User: The target is a BD-FAE-like domain-containing protein from Bacilli, possibly just one domain of it: MKHSIAGSYHRIAYGEQEDQFGDLRVPEGIGPFPVAIVIHGGFWREKLKLDQMDQFSEALTAQGIATWNIEYRRVGQEGGGWPGTFLDTSQATDFLQTIKESYPIDLNRVVTIGHSAGGHLALWLAGRHRLPQTSILRKNDRPLGLKGAISLAGVCDLKLMYEVHQLRELVSGKNENPTRDLIGGSPSDFQSRYTEGSPIALLPIGIPMTLIHGSLDINVPVGITEEFEKAAKVAGDDITVHLISSSEHFKIVNPETTEWHAVLNETLKLLN

The starting binder is a nanobody: EVQLVESGGGLVQAGGSLRLSCVASGIDFSGSIMAWYRQPPGNERDWVATIRKFFKLEADSVKGRFTVSRDNAKNTLYLQMNSLEPEDTATYYCWDRKNNIWGQGTLVTVSS

How does it sit?

Reply: Mostly through CDR2, against the target's helical stretch from Leu160 to Val171 and a neighbouring patch from Pro221 to Glu227. The binder's Ile33, Trp47 and Arg97 add contacts at target Leu167, Val171 and Leu170, respectively. Numbering is sequential, without an antibody scheme, and every residue here from 160 upward is the target's. All structures and binding changes are computed, not measured.

User: Give me a call on the binder mutation Phe55 to Gly: keep, cut, or indifferent?

Reply: Phe55 rests on the target's Glu163, Val164, Leu167 and Pro221. Cut; predicted binding worsens sharply, and no reliable pose emerges. Glycine probably leaves that largely nonpolar patch uncovered.

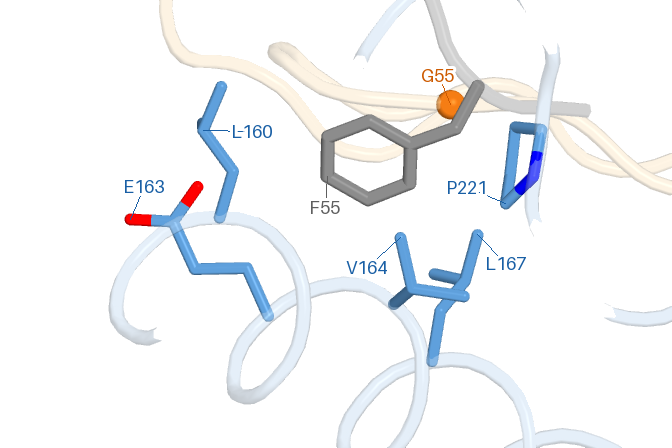
Phe55 to Gly overlaid on the parent pose, with the old side chain gray, the new residue orange, and target residues including Val164 and Pro221 blue. Each close-up shows one of several predicted models, with close polar atoms joined by dashes; the discussion ignores those that don't recur across predictions.

User: Predict the outcome of Leu57 to Trp on complex formation.

Reply: Leu57 lies against the target's Leu167, Arg168 and Val171. Complex formation is predicted to be strongly disfavoured. The placement is uncertain, but tryptophan's double ring may be too bulky here.

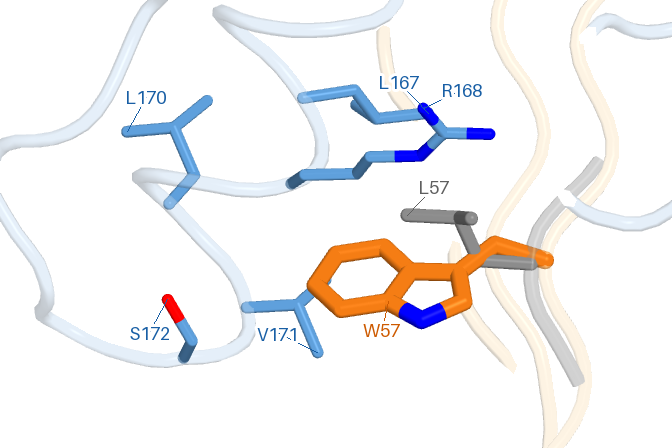
Leu57 to Trp overlaid on the parent pose, near target Leu167, Arg168 and Val171.

User: Is the Leu57 to Gly candidate a stronger binder than the parent sequence?

Reply: This removes the side chain touching those same three residues. No, it is predicted to be much weaker, without a dependable pose. The position seems to need some bulk.

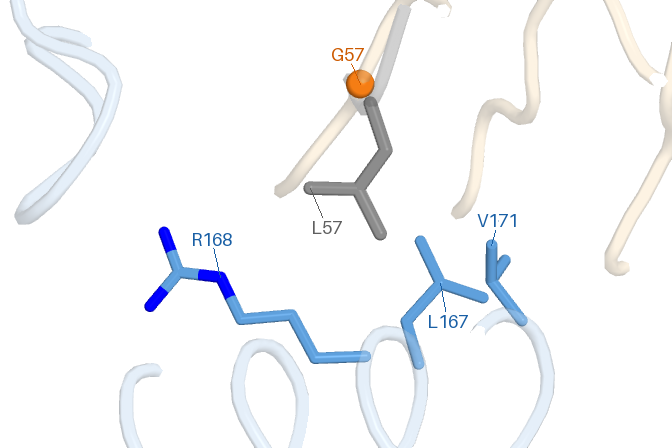
Leu57 to Gly overlaid on the parent pose, near target Leu167, Arg168 and Val171.

User: What happens to binding if we go with Phe55 to Arg?

Reply: The ring over target Val164 and Pro221 gives way to a positive charge. Predicted binding gets much weaker, and the complex is poorly defined. Arginine may suit neither the nonpolar surface nor the target's nearby Arg168.

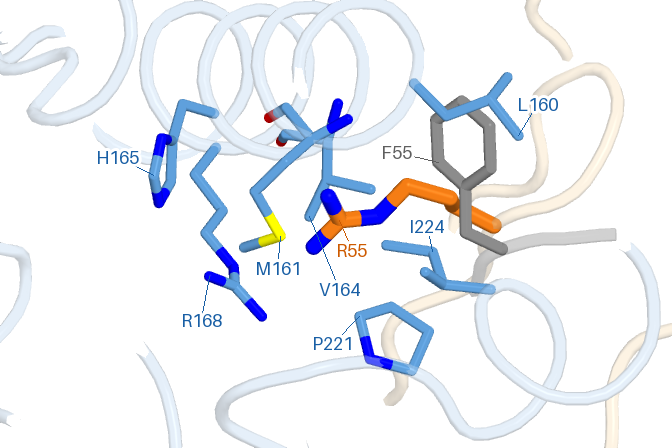
Phe55 to Arg overlaid on the parent pose, near target Val164, Arg168 and Pro221.

User: Keep, cut, or indifferent on Lys53 to Glu with Phe55 to Tyr?

Reply: Lys53 forms a salt bridge with target Glu163, which Phe55 also touches. Cut; modelled binding falls steeply, leaving no trustworthy pose. Glu53 could repel Glu163, and tyrosine's hydroxyl could be awkward to bury, but neither is tested alone.

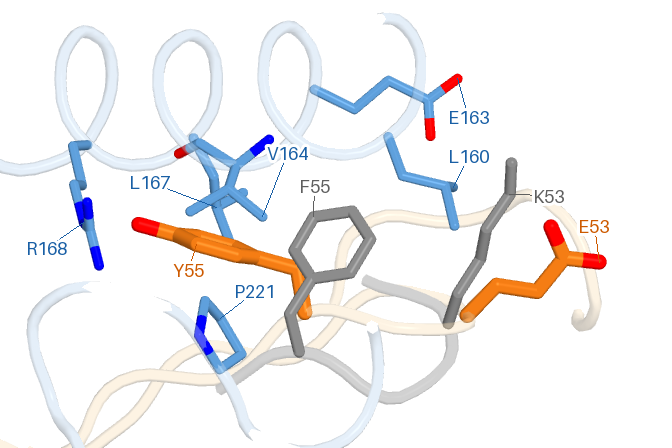
Lys53 to Glu and Phe55 to Tyr overlaid on the parent pose, near target Glu163 and Val164.

User: How would Arg52 to Ala with Phe55 to Met affect complex formation?

Reply: Arg52 lies along target Glu163 and Leu167 and hydrogen-bonds to Gln166, while Phe55 covers Val164. Complex formation is predicted to be disfavoured, with the pose unresolved. Losing either the long polar side chain or the ring could be responsible.

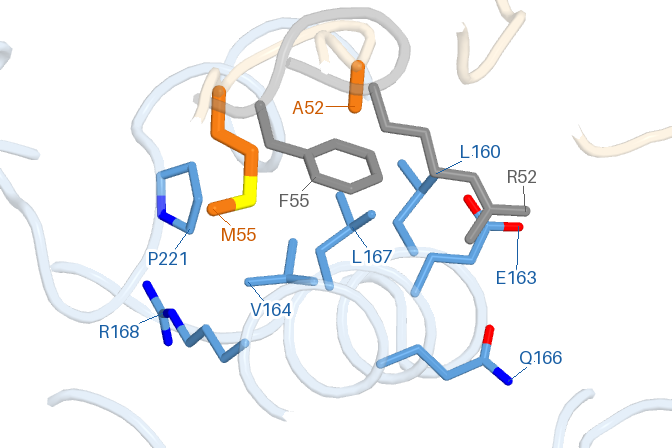
Arg52 to Ala and Phe55 to Met, with target Glu163, Gln166 and Leu167.

User: Does Thr50 to Ser with Phe55 to Met beat the parent sequence?

Reply: Both original residues touch target Leu167. No, it is predicted to be far weaker, and no convincing arrangement appears. Dropping a methyl group and a ring together may cover Leu167 too thinly.

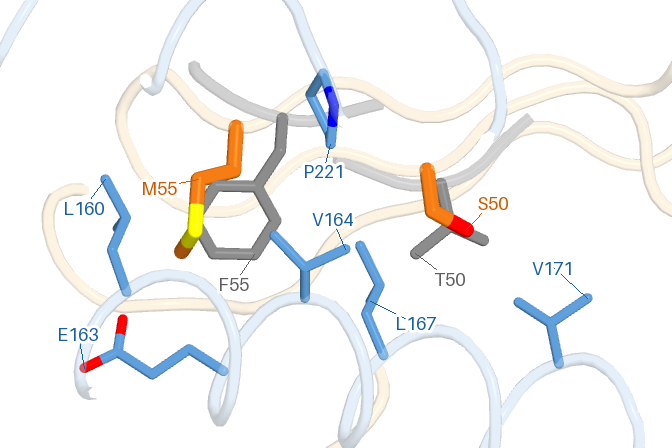
Thr50 to Ser and Phe55 to Met, with target Val164, Leu167 and Val171.

User: What if we go with Phe54 to Tyr, Phe55 to Met and Arg97 to Pro?

Reply: Phe54 meets target Leu160, Gly223, Ile224 and Glu227, Phe55 lies alongside, and Arg97 in CDR3 touches Leu170. Predicted binding gets weaker, with no settled pose. Met55 is common to three losing candidates, which makes it suspect, though it never appears alone.

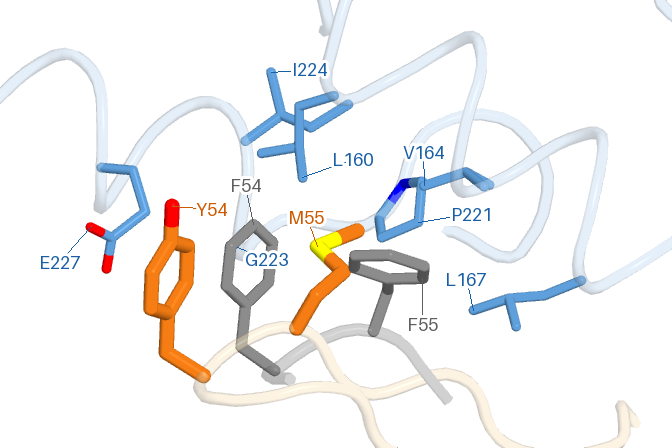
Phe54 to Tyr and Phe55 to Met, with target Leu160, Pro221 and Ile224.

User: Give me a call on Lys53 to Arg, Phe55 to Glu and Leu57 to Tyr.

Reply: The originals pair with target Glu163, cover Val164 and touch Val171, respectively. Indifferent; predicted binding is about flat, so the parent sequence stays. Arg53 keeps the salt bridge and reaches Leu160. Glu55 lies on Val164 and Leu167 and forms a salt bridge with Arg168, while Tyr57 touches Leu167 and Val171. The binder's Ile33 gains Leu170, but Trp47 and Thr50 lose their contacts. The new charge pair may help offset the missing ring.

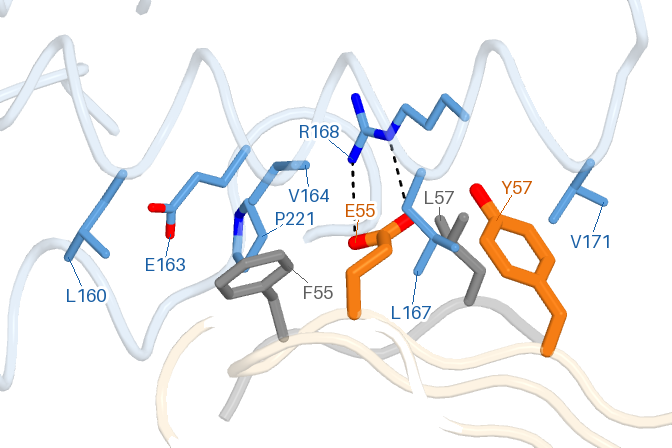
Phe55 to Glu and Leu57 to Tyr, with target Val164, Arg168 and Val171.

User: Predict the outcome of Phe55 to Lys.

Reply: Again the ring on target Val164 and Pro221 is replaced. Complex formation is predicted to be strongly disfavoured, and the binder finds no clear placement. As with arginine, positive charge near Arg168 is a plausible cause.

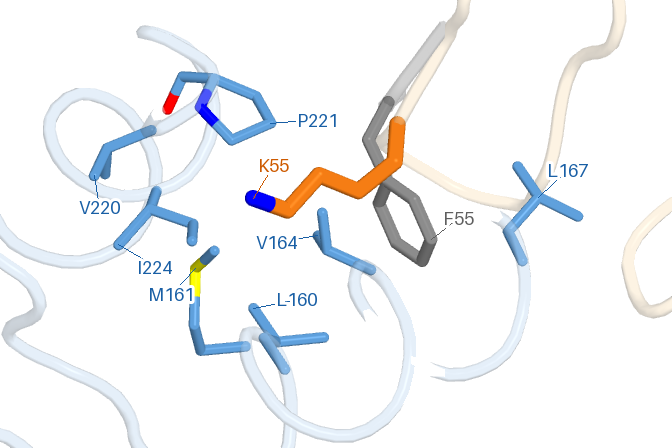
Phe55 to Lys overlaid on the parent pose, near target Leu160, Val164 and Pro221.

User: Is Lys53 to Arg, Phe55 to Leu and Leu57 to Tyr stronger than the parent sequence?

Reply: These replace the contacts running from target Glu163 to Val171. No, it is predicted to be weaker, with an uncertain pose. Only position 55 differs from the Glu55 candidate, so hydrophobicity alone seems insufficient there: leucine offers neither the ring nor a charge to pair with Arg168.

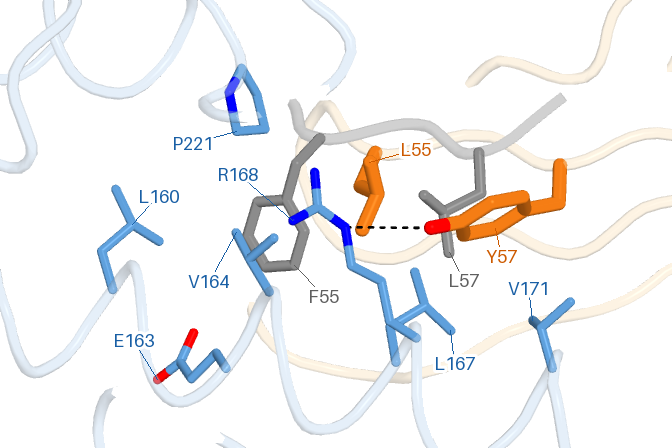
Phe55 to Leu and Leu57 to Tyr, with target Val164, Leu167 and Arg168.

User: What happens to binding with Leu57 to Ile?

Reply: Leu57 sits on target Leu167, Arg168 and Val171. Predicted binding improves, and this becomes the parent sequence. Ile57 keeps all three partners, while the binder's Ile33 gains Leu170 and Phe54 gains Pro221. The different branching may let the nanobody settle more snugly.

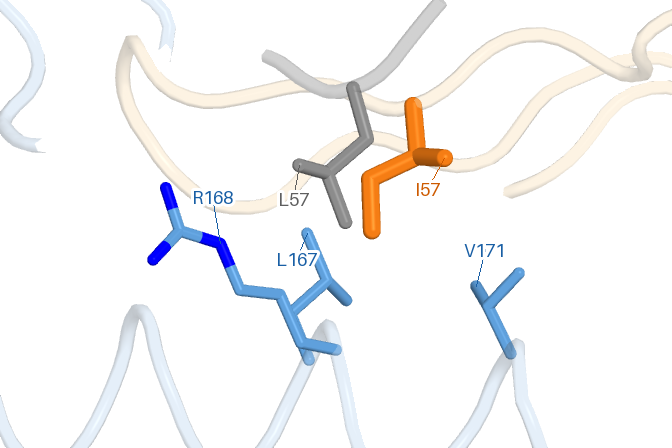
Leu57 to Ile, with target Leu167, Arg168 and Val171.

User: Keep, cut, or indifferent on Arg52 to Lys with Ile57 to Phe?

Reply: Arg52 touches target Glu163, Gln166 and Leu167, and Ile57 spans Leu167, Arg168 and Val171. Keep; modelled binding improves, and both mutations carry forward. Lys52 trades the Gln166 hydrogen bond for a salt bridge with Glu163 and stays on Leu167. Phe57 retains the same partners, perhaps covering them well without tryptophan's bulk. Either mutation could supply the gain.

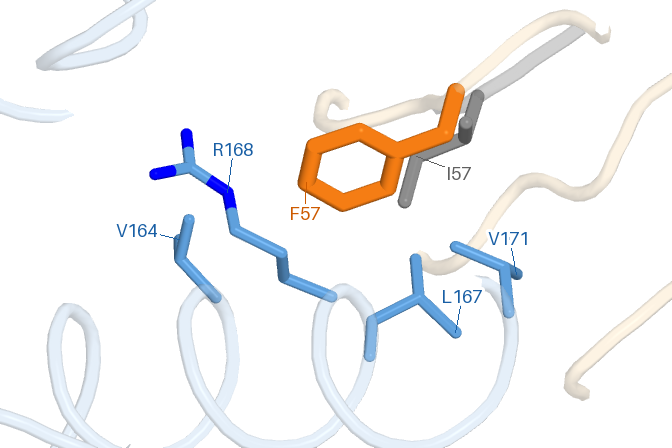
Ile57 to Phe, with target Val164, Leu167, Arg168 and Val171.

User: Predict the effect of Lys53 to Arg, Lys56 to Ser and Glu58 to Asp on complex formation.

Reply: Lys53 pairs with target Glu163, Lys56 only grazes Leu167, and Glu58 has no lasting target contact. Complex formation is predicted to be favoured, so all three join the parent sequence. Arg53 keeps the salt bridge and adds Leu160, which Phe55 stops touching. Ser56 and Asp58 gain no contacts. Arginine's reach is a plausible explanation, but it isn't isolated.

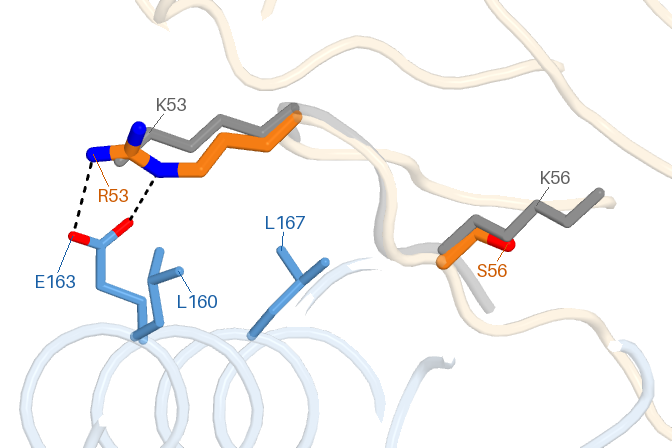
Lys53 to Arg and Lys56 to Ser, with target Leu160, Glu163 and Leu167.

User: Is Thr50 to Ile with Phe57 to Met a stronger binder?

Reply: Thr50 now touches target Val171, and Phe57 covers Leu167, Arg168 and Val171. No, it is predicted to be weaker. Ile50 contacts Leu167 instead, Met57 keeps only Arg168 and Val171, and Phe54 picks up Glu227. Those additions apparently fail to make up for the lost contacts.

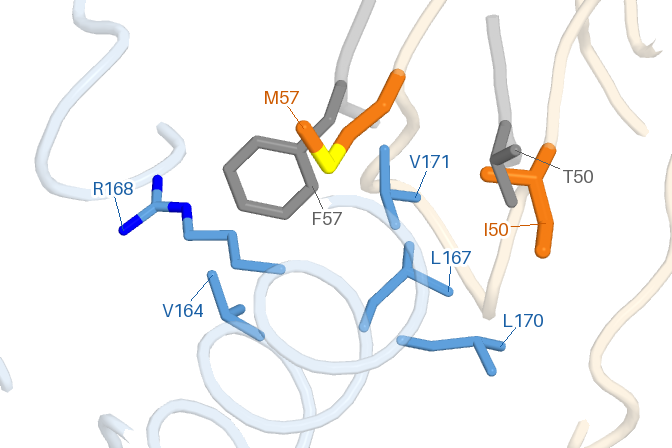
Thr50 to Ile and Phe57 to Met, with target Leu167, Arg168 and Val171.

User: What happens if we go with Ile51 to Tyr?

Reply: Ile51 just brushes target Leu167. Predicted binding gets much weaker, with no credible pose. So faint a contact doesn't explain that; tyrosine might disturb the nanobody's own packing beneath CDR2.

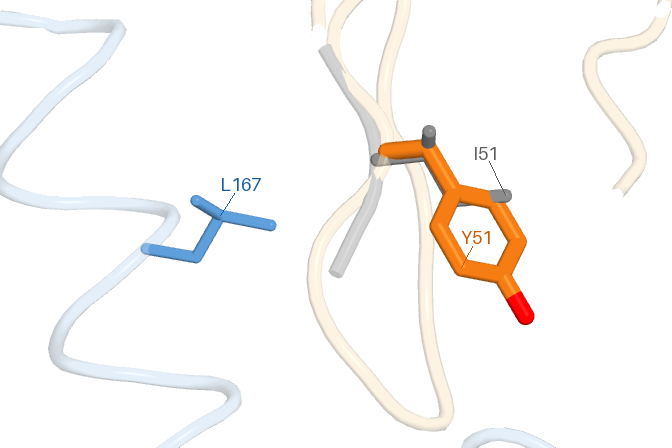
Ile51 to Tyr overlaid on the parent pose, near target Leu167.

User: Give me a call on Phe57 to Met by itself.

Reply: Phe57 rests on target Leu167, Arg168 and Val171. Cut; predicted binding worsens. Met57 again loses Leu167, suggesting that a flexible chain covers this surface less well than the ring. This mutation could therefore account for the earlier decline without Ile50.

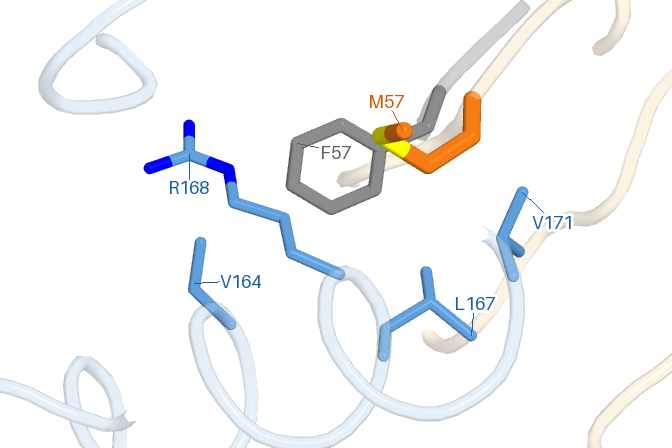
Phe57 to Met, with target Val164, Leu167, Arg168 and Val171.

User: Which design comes out best overall?

Reply: The one carrying Lys52, Arg53, Ser56, Phe57 and Asp58. It has a confidently modelled interface and is predicted to bind far better than the start: EVQLVESGGGLVQAGGSLRLSCVASGIDFSGSIMAWYRQPPGNERDWVATIKRFFSFDADSVKGRFTVSRDNAKNTLYLQMNSLEPEDTATYYCWDRKNNIWGQGTLVTVSS

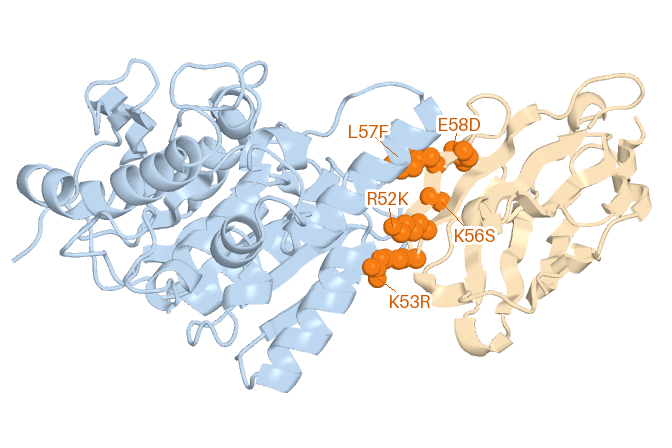
The whole final complex, with the target pale blue, the binder pale orange, and side chains that differ from the start as orange spheres.

User: What does this target want from a binder?

Reply: The predictions favour nonpolar cover along its helix, with positive charge beside Glu163. The binder's Lys52 and Arg53 supply that charge. Phe54 covers target Leu160, Pro221, Gly223 and Ile224, while Phe55 covers Val164, Leu167 and Pro221. Position 57 favours a substantial hydrophobic side chain spanning Leu167, Arg168 and Val171, with phenylalanine in the best design and isoleucine outdoing leucine. Binder residues Ile33, Trp47, Thr50 and Arg97 complete the contact around target Leu167, Leu170 and Val171.

The predictions argue against glycine or positive charge at 55, against glycine, tryptophan or methionine at 57, and against tyrosine at 51. Phenylalanine remains the safest choice at 55, where the only replacement to break even is glutamate, paired with target Arg168 and accompanied by two other mutations.